A binder at this site has to cover nonpolar side chains spread over several helices while accommodating the glutamates and amide groups that lie among them. The target is a Fis family transcriptional regulator from Paraburkholderia terrae, possibly just one domain of it, and the binder is a nanobody. All structures and outcomes here are computational predictions, and none comes from an experiment.

Target sequence: MLLPLNAAAARAQSLNYHLAFAVCRSGSGKQDNFNQLTLVMYLTWLLQQRGYGALPVERYQAAEQGIESAFVRANDCGTWELTSEAAVSFEAILALHDSQLSIVPVHLIKSAEQVLMRVVAGEIPPPIPEAS

Starting nanobody: QVQLVESGGGLVQAGGSLRLSCAASGSISSFSTMGWYRQAPGKQRELVAAIFKEWFITYADSVKGRFTLSRDNAKNTVYLQMNSLKPEDTAVYYCNVNVNELYWGQGTQVTVSS

Here is the predicted structure of the unmutated complex.
């Protein structure tokens, strides 16, 4: 009831996101890989807002900008690439996400995933505040 | 309140191409998700493609690699480029936008002859 994911489930989810990041960082990323980075970025933020983590909002803002920049580049040149700044931000986000998977109760992860699905469906605004 | 106007449907030979357009009017935002669904006679409506903002794009497996969704936020318009069309793609195609609730267009018929 208040238990986190079991170790195998947590490891599988972590591996999926870290593999997507590695592909994106290498310059070989595609639409699906950047979709995964979008999902983990928002999920990590949502869990942080519920008390699990303390990364500065600037990390999330840089990560989001990095995805947007990669999209613009893909439209212009056909290649998806993360900037060095965005890569540093995703390293921190993924490290926090791994910690969240080990301690956050499953029902809170599921609740945050439901909110995430509403964000990408356009039902509620993107949760990361815009930079001023 | 949102109104959607679809265009670009029609009859095409298998292997051909069509481009669908959907223009939205009314209160939408840059974060609104826009997309296309289709419904063949006697079947349930199914997702074809959807786009969140400009970079999060989802395709049904059956159309991946053949269809391309794009969005022009300045015109509040989404485009579905349909290539390598098959008779199985025959359906009424509905544009939608999600702004607190789902809004649907009237539908445009796509018919692919063998």
């Amino acid at each position: 009831m208040l238990l986190p994911l079991n170790a195998a489930a947590a490891r599988a989810q972590s591996l999926n996101y870290h593999l997507a990041f590695a592909v994106c960082r290498s310059g070989s990323g595609k639409q699906d890989n950047f979709n995964q980075l979008t999902l983990v970025m928002y999920l990590t933020w949502l869990l942080q807002q519920r008390g699990y983590g303390a990364l500065p909002v600037e990390r999330y803002q840089a990560a989001e900008q990095g995805i947007e920049s990669a999209f613009v580049r893909a439209n212009d040149c056909g290649t998806w690439e993360l900037t060095s700044e965005a890569a540093v931000s995703f390293e921190a986000i993924l490290a926090l996400h791994d910690s969240q998977l080990s301690i956050v109760p499953v029902h809170l992860i599921k609740s945050a995933e439901q909110v995430l699905m509403r964000v990408v469906a356009g039902e509620i605004p993107p949760p990361i505040p815009e930079a001023s | 309140q949102v109104q959607l106007v679809e265009s670009g449907g029609g009859l095409v030979q298998a292997g051909g191409s069509l481009r669908l357009s959907c223009a939205a009017s009314g209160s939408i935002s840059s974060f609104s998700t826009m997309g296309w669904y289709r419904q063949a006679p006697g079947k349930q409506r199914e997702l074809v493609a959807a786009i969140f903002k400009e970079w999060f794009i989802t395709y049904a497996d059956s159309v991946k690699g053949r269809f391309t969704l794009s969005r022009d936020n300045a015109k509040n318009t989404v485009y579905l480029q349909m290539n390598s069309l098959k008779p199985e793609d025959t359906a009424v195609y509905y544009c939608n936008v999600n702004v607190n609730e789902l809004y649907w267009g009237q539908g445009t018929q796509v018919t692919v002859s063998s």

Numbering runs sequentially along each chain and follows no antibody scheme. At the start, most contacts come from the binder's CDR2, Phe52 to Ile57, with Phe31 and Thr33 contributing from CDR1. Each round alters the reference, meaning the best design so far, and is judged against it.

Round 1 makes the CDR2 substitution Trp55→Phe, and predicted binding is much weaker. The tryptophan lies against target Glu64, Ile67, Glu68 and Phe71 and hydrogen-bonds to Thr38, while its backbone bonds to target Gln31. With phenylalanine, the nanobody has no reliable placement. In this setting, the indole's size or its hydrogen-bond donor may be needed.

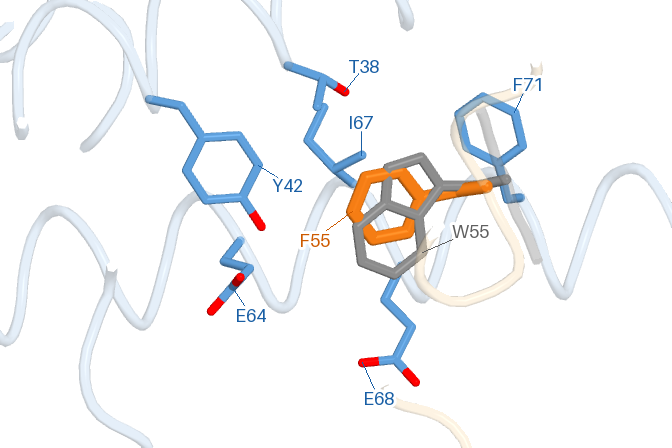
Trp55→Phe with target Thr38, Ile67, Glu68 and Phe71, showing the old side chain in gray, the new in orange and the target residues in blue. Here and below, any dashes link polar atoms that lie close in one sampled model; the discussion ignores those that don't recur across predictions.

Round 2 tries Lys53→Trp in CDR2, which is expected to reduce affinity sharply. The lysine forms a salt bridge with target Glu64, something a bulky neutral ring cannot do. Losing that charge pair may be why no dependable binding mode emerges.

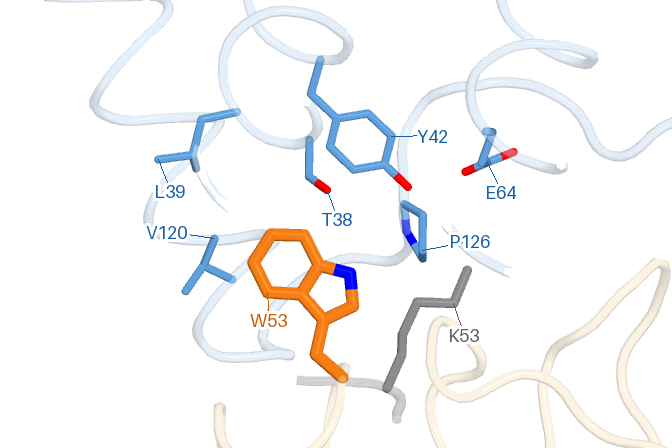
Lys53→Trp, with target Thr38, Tyr42, Glu64 and Val120.

In round 3, Glu54→Gly in CDR2 comes out ahead in the prediction. The glutamate rests on target Phe71, which glycine only grazes. The nanobody shifts, and its Phe31 leaves target Pro126 for Glu68, Phe71 and Val72, while its Thr33 loses contact with target Ala121 and Gly122. Removing a negative charge near an acidic helix may help, as may glycine's small size and backbone freedom. Gly54 enters the reference.

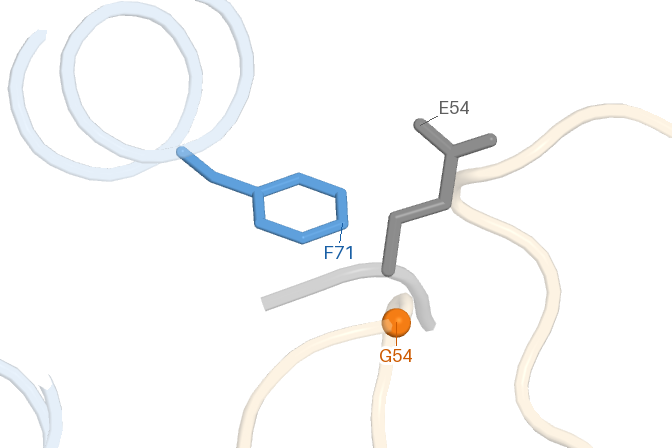
Glu54→Gly beside target Phe71.

Round 4 brings Phe56→Gly in CDR2, and the modelled interaction gets far weaker. The ring covers target Asn35, Thr38, Leu39 and Val120, bridging two helices. Glycine presumably leaves that patch unfilled, and the variant cannot be placed with confidence.

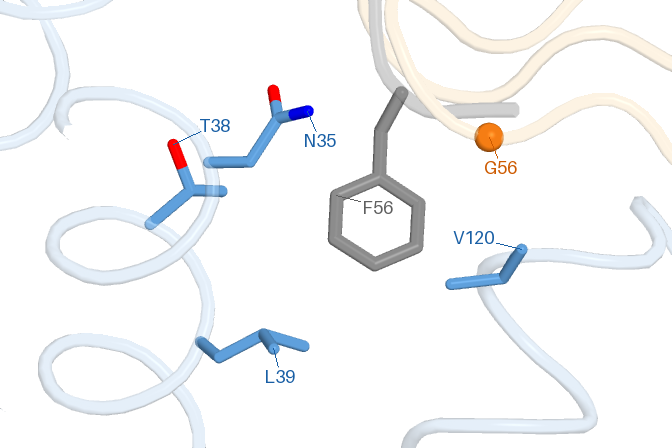
Phe56→Gly among target Asn35, Thr38, Leu39 and Val120.

For Lys53→Tyr in round 5, the predicted effect is strongly negative. In the current reference the lysine pairs with both Glu64 and Glu68 of the target. Tyrosine, like tryptophan, yields no well-defined complex, which suggests that this acidic spot calls for a positive charge.

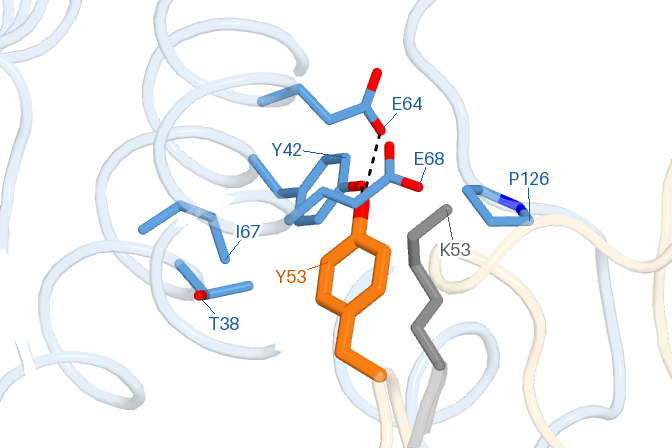
Lys53→Tyr, with target Tyr42, Glu64, Ile67 and Glu68.

Round 6 combines Phe52→Leu and Phe56→Tyr in CDR2 and comes out far behind in the prediction. Binder Phe52 sits against target Thr38, Tyr42, Val119, Val120 and Pro126. Leucine offers less surface there, while tyrosine adds a hydroxyl to the ring that meets target Leu39 and Val120. The resulting geometry is uncertain, and either substitution could be responsible.

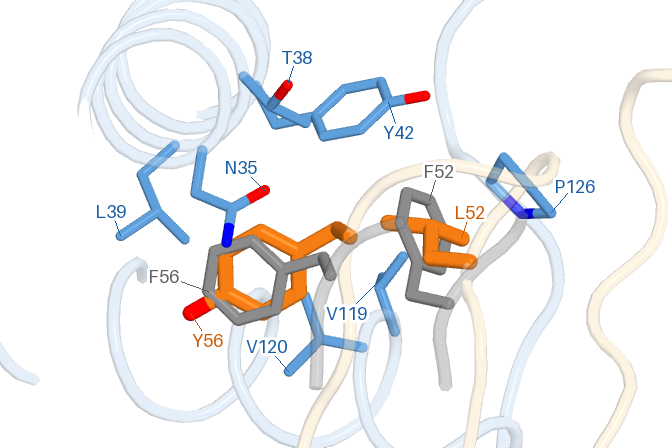
Phe52→Leu and Phe56→Tyr, with target Thr38, Leu39, Tyr42 and Val120.

Round 7 pairs Phe31→Leu in CDR1 with Gly54→Glu, and predicted binding is much weaker. The pair removes the aromatic ring lying on target Glu68, Phe71 and Val72 and restores the glutamate dropped in round 3. Both may contribute, but there is no trustworthy structure from which to read new contacts.

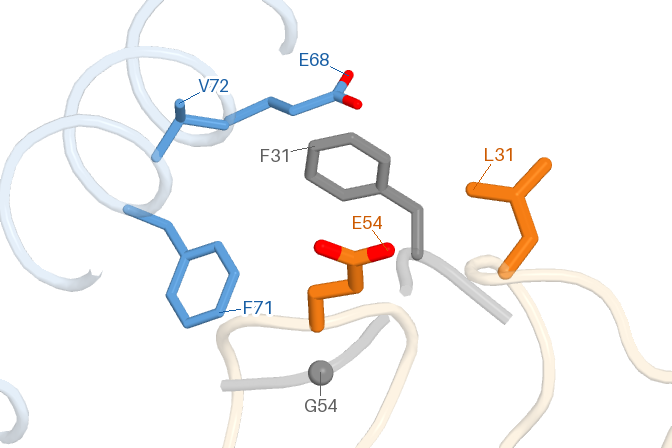
Phe31→Leu and Gly54→Glu near target Glu68, Phe71 and Val72.

In round 8, Phe52→Ile with Gly54→Trp is expected to reduce affinity greatly. A branched side chain replaces the flat ring against target Val119 and Val120, and a large indole appears where glycine skims target Phe71. Poorer packing or crowding could each explain why the nanobody finds no convincing position.

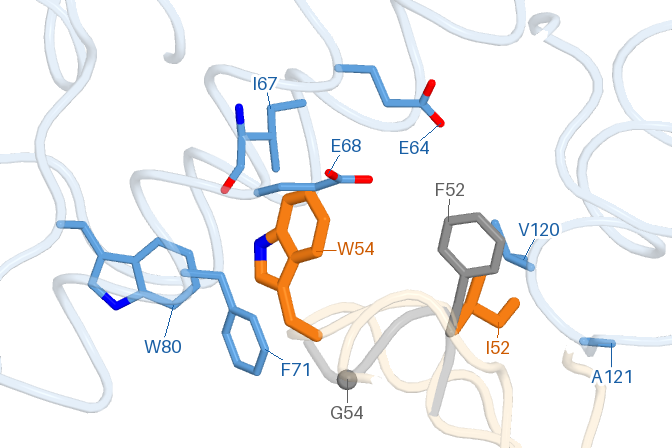
Phe52→Ile and Gly54→Trp laid onto the earlier design's pose, with target Glu68, Phe71, Trp80 and Val120.

Round 9 makes Leu102→Tyr in CDR3, and the predicted effect is negative. Leucine only brushes target Gly122 and Glu123, whereas tyrosine hydrogen-bonds to the backbone of both, and binder Trp55 gains packing against target Thr38. These added contacts do not explain the decline.

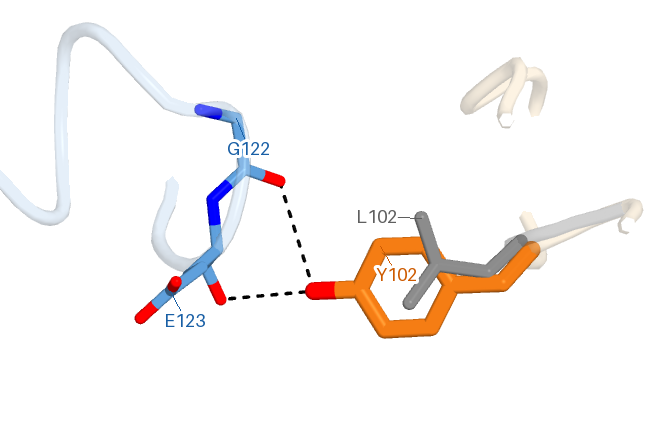
Leu102→Tyr by target Gly122 and Glu123, with the old binder laid onto the new pose.

With Gly54→Ile and Phe56→Trp in round 10, the modelled interaction gets much weaker. Both add bulk, the first beside target Phe71 and the second on the patch around target Thr38 and Leu39. No clear binding mode results. Crowding is plausible at either position, and their effects cannot be separated.

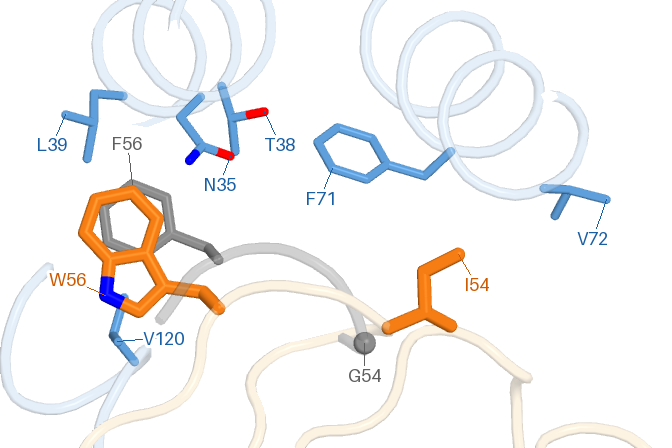
Gly54→Ile and Phe56→Trp, with target Thr38, Leu39, Phe71 and Val120.

Round 11 introduces Phe31→Tyr and Phe52→Leu, and the variant falls far behind in the prediction. It adds a hydroxyl to the ring on target Phe71 and Val72 and removes the ring on Val119, Val120 and Pro126, leaving the complex unresolved. Both Leu52 variants fare badly, though neither tests that substitution alone.

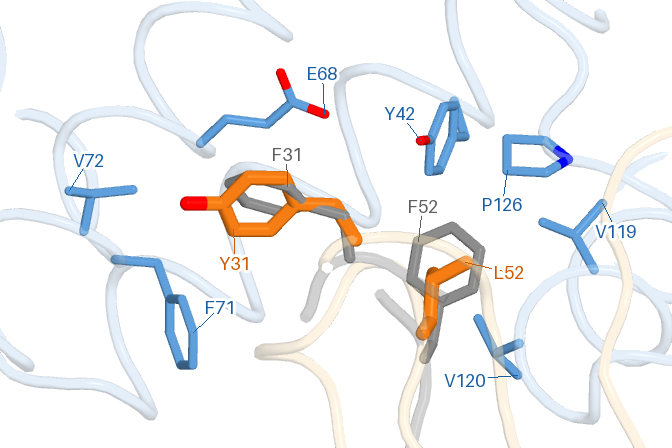
Phe31→Tyr and Phe52→Leu, with target Phe71, Val72, Val120 and Pro126.

Round 12 joins Phe31→Trp with Thr58→Ile in CDR2, and the pair is expected to enhance affinity. Tryptophan keeps the same target partners, Glu68, Phe71 and Val72. Threonine hardly reaches target Val120, but isoleucine settles against Leu116, Met117 and Val120, a nonpolar helix face that should suit it. As the nanobody shifts, its framework Leu47 meets target Met117, and its Trp55 trades the hydrogen bond to target Thr38 for packing against Thr38 and Tyr42. Binder Ala50 and Phe52 lose target Ala121 and Tyr42, respectively. Both substitutions are carried forward, with their separate contributions unknown.

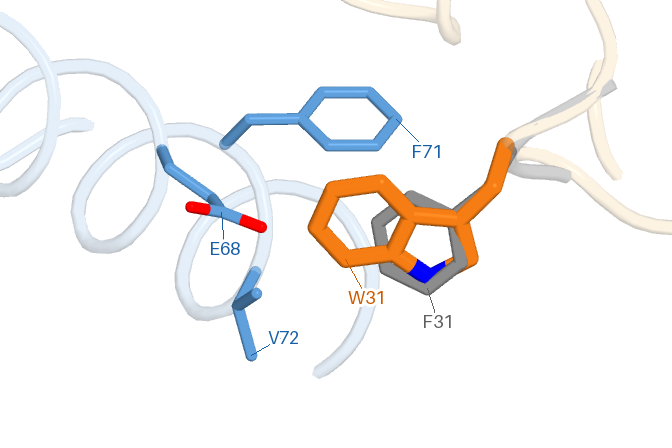
Phe31→Trp by target Glu68, Phe71 and Val72, with the old binder laid onto the new pose.

Round 13 applies Trp55→Phe to this reference, and predicted binding is stronger. Phenylalanine retains target Thr38, Ile67 and Phe71, gives up Tyr42 and adds Glu68. The same substitution is very costly in round 1, but here the tryptophan has already lost its hydrogen bond to target Thr38, so a smaller, purely nonpolar ring may fit the shifted interface better. Phe55 joins the reference.

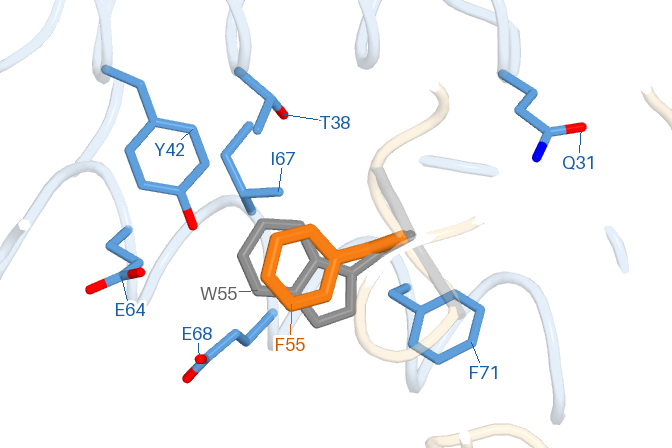
Trp55→Phe among target Thr38, Tyr42, Ile67, Glu68 and Phe71.

In round 14, Asn98→Arg in CDR3 has a strongly negative predicted effect. Asparagine has no consistent partner, while arginine hydrogen-bonds to the backbone of target Gly122 and Glu123 and lies along Ile124 and Pro125. The nanobody moves, however. Its Leu47 exchanges target Met117 and Val120 for Ala121, and target Tyr42 passes from binder Phe56 to Phe52. The new contacts may come at the expense of better packing elsewhere.

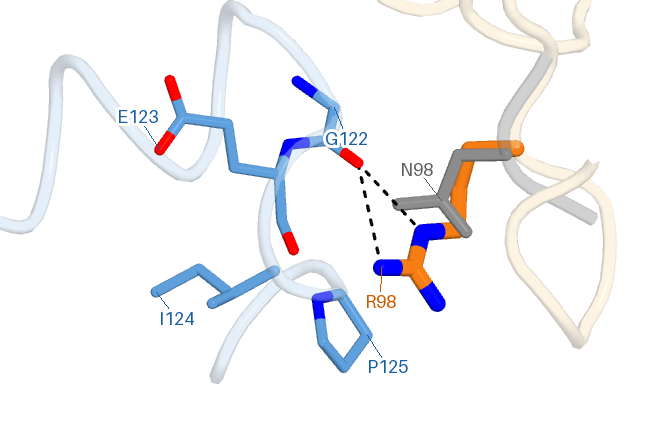
Asn98→Arg by target Gly122, Glu123, Ile124 and Pro125, with the old binder laid onto the new pose.

Round 15 makes Ile58→Thr, and the modelled interaction gets far weaker. Without isoleucine against target Leu116, Met117 and Val120, the nanobody has no reliable placement. This reversal isolates position 58 and shows that it matters in the current reference, probably because threonine is too small and polar for that surface.

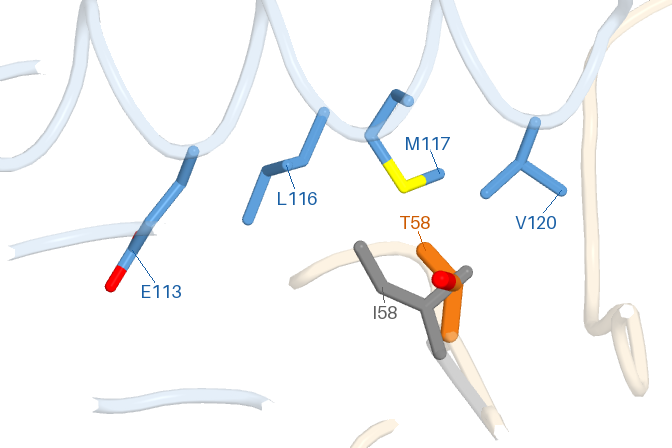
Ile58→Thr laid onto the earlier design's pose, with target Glu113, Leu116, Met117 and Val120.

Ile58→Asn, in round 16, comes out far behind in the prediction. Asparagine keeps no steady hold on the patch that isoleucine covers. In the altered pose, binder Trp31 loses target Phe71 and Val72 and binder Leu47 loses Met117, although binder Phe52 gains target Tyr42. Two polar replacements now point to a need for hydrophobic bulk here.

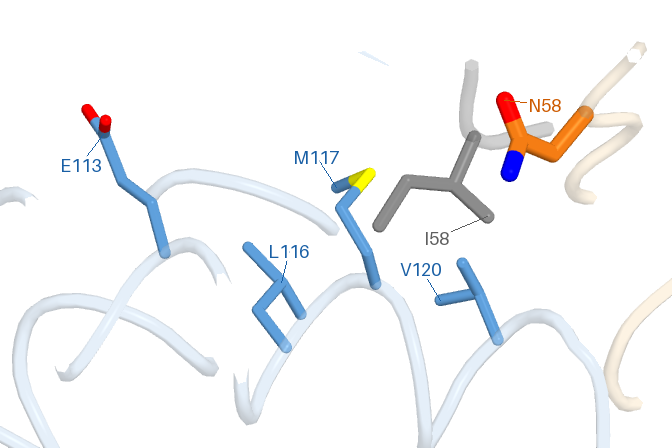
Ile58→Asn, with target Glu113, Leu116, Met117 and Val120.

Round 17 tests Gly54→Ser, and predicted binding is much weaker. Serine makes only glancing contact with target Glu68 and Phe71, much as glycine does with Phe71. Yet the pose changes, and binder Trp31 leaves target Glu68, Phe71 and Val72 for Gly122, Ile124 and Pro125. Since even a small neutral side chain is unfavorable, glycine's advantage probably involves space or backbone conformation, beyond any removal of charge.

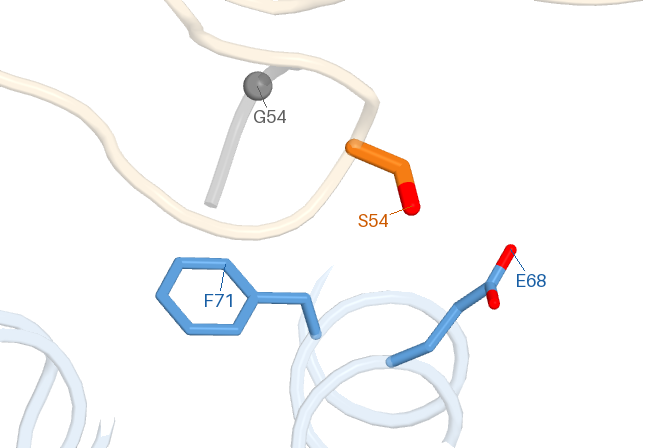
Gly54→Ser beside target Glu68 and Phe71.

The best design overall is the reference from round 13, carrying Phe31→Trp, Glu54→Gly, Trp55→Phe and Thr58→Ile. Its predicted binding is much stronger than that of the starting nanobody, and its interface is modelled with confidence.

Final sequence: QVQLVESGGGLVQAGGSLRLSCAASGSISSWSTMGWYRQAPGKQRELVAAIFKGFFIIYADSVKGRFTLSRDNAKNTVYLQMNSLKPEDTAVYYCNVNVNELYWGQGTQVTVSS

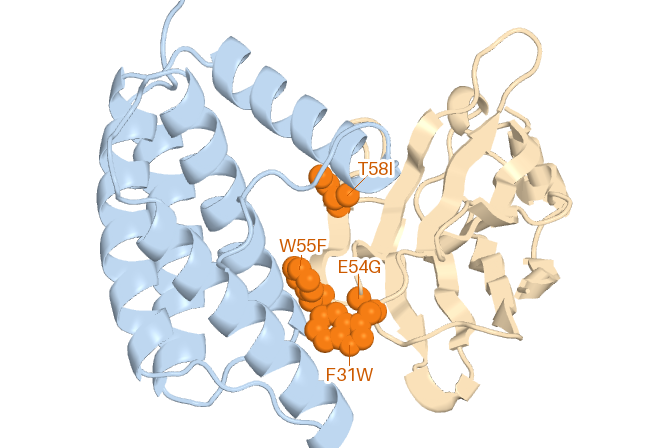
The whole final complex, with the target in pale blue, the binder in pale orange and the side chains that differ from the start as orange spheres.

Against this target, the predictions favor a nonpolar core built mainly from CDR2. Binder Phe52 covers target Val119, Val120 and Pro126, binder Phe55 meets Thr38, Ile67, Glu68 and Phe71, and binder Phe56 meets Asn35, Thr38, Leu39 and Tyr42. They also favor a hydrophobic side chain such as isoleucine at position 58 for target Leu116, Met117 and Val120, glycine at 54, and lysine at 53 to pair with target Glu68. An aromatic ring at position 31 covers target Phe71 and Val72, though tryptophan's own benefit is not isolated.

Polar contacts complete the modelled interface. Binder Ser30 and Asn73 hydrogen-bond to target Asn75, the backbone of binder Ile57 bonds to target Asn35, and binder Asp61 pairs with target Lys110 despite the like charge of nearby Glu113.

The predictions argue against aromatics at binder position 53, side chains at 54, loss of the ring at 56 and polar residues at 58. They also disfavor the larger CDR3 residues tried, which reach the backbone of target Gly122 and Glu123. At position 55 the preferred ring depends on its surroundings, with tryptophan favored in the starting design and phenylalanine once Trp31, Gly54 and Ile58 are in place.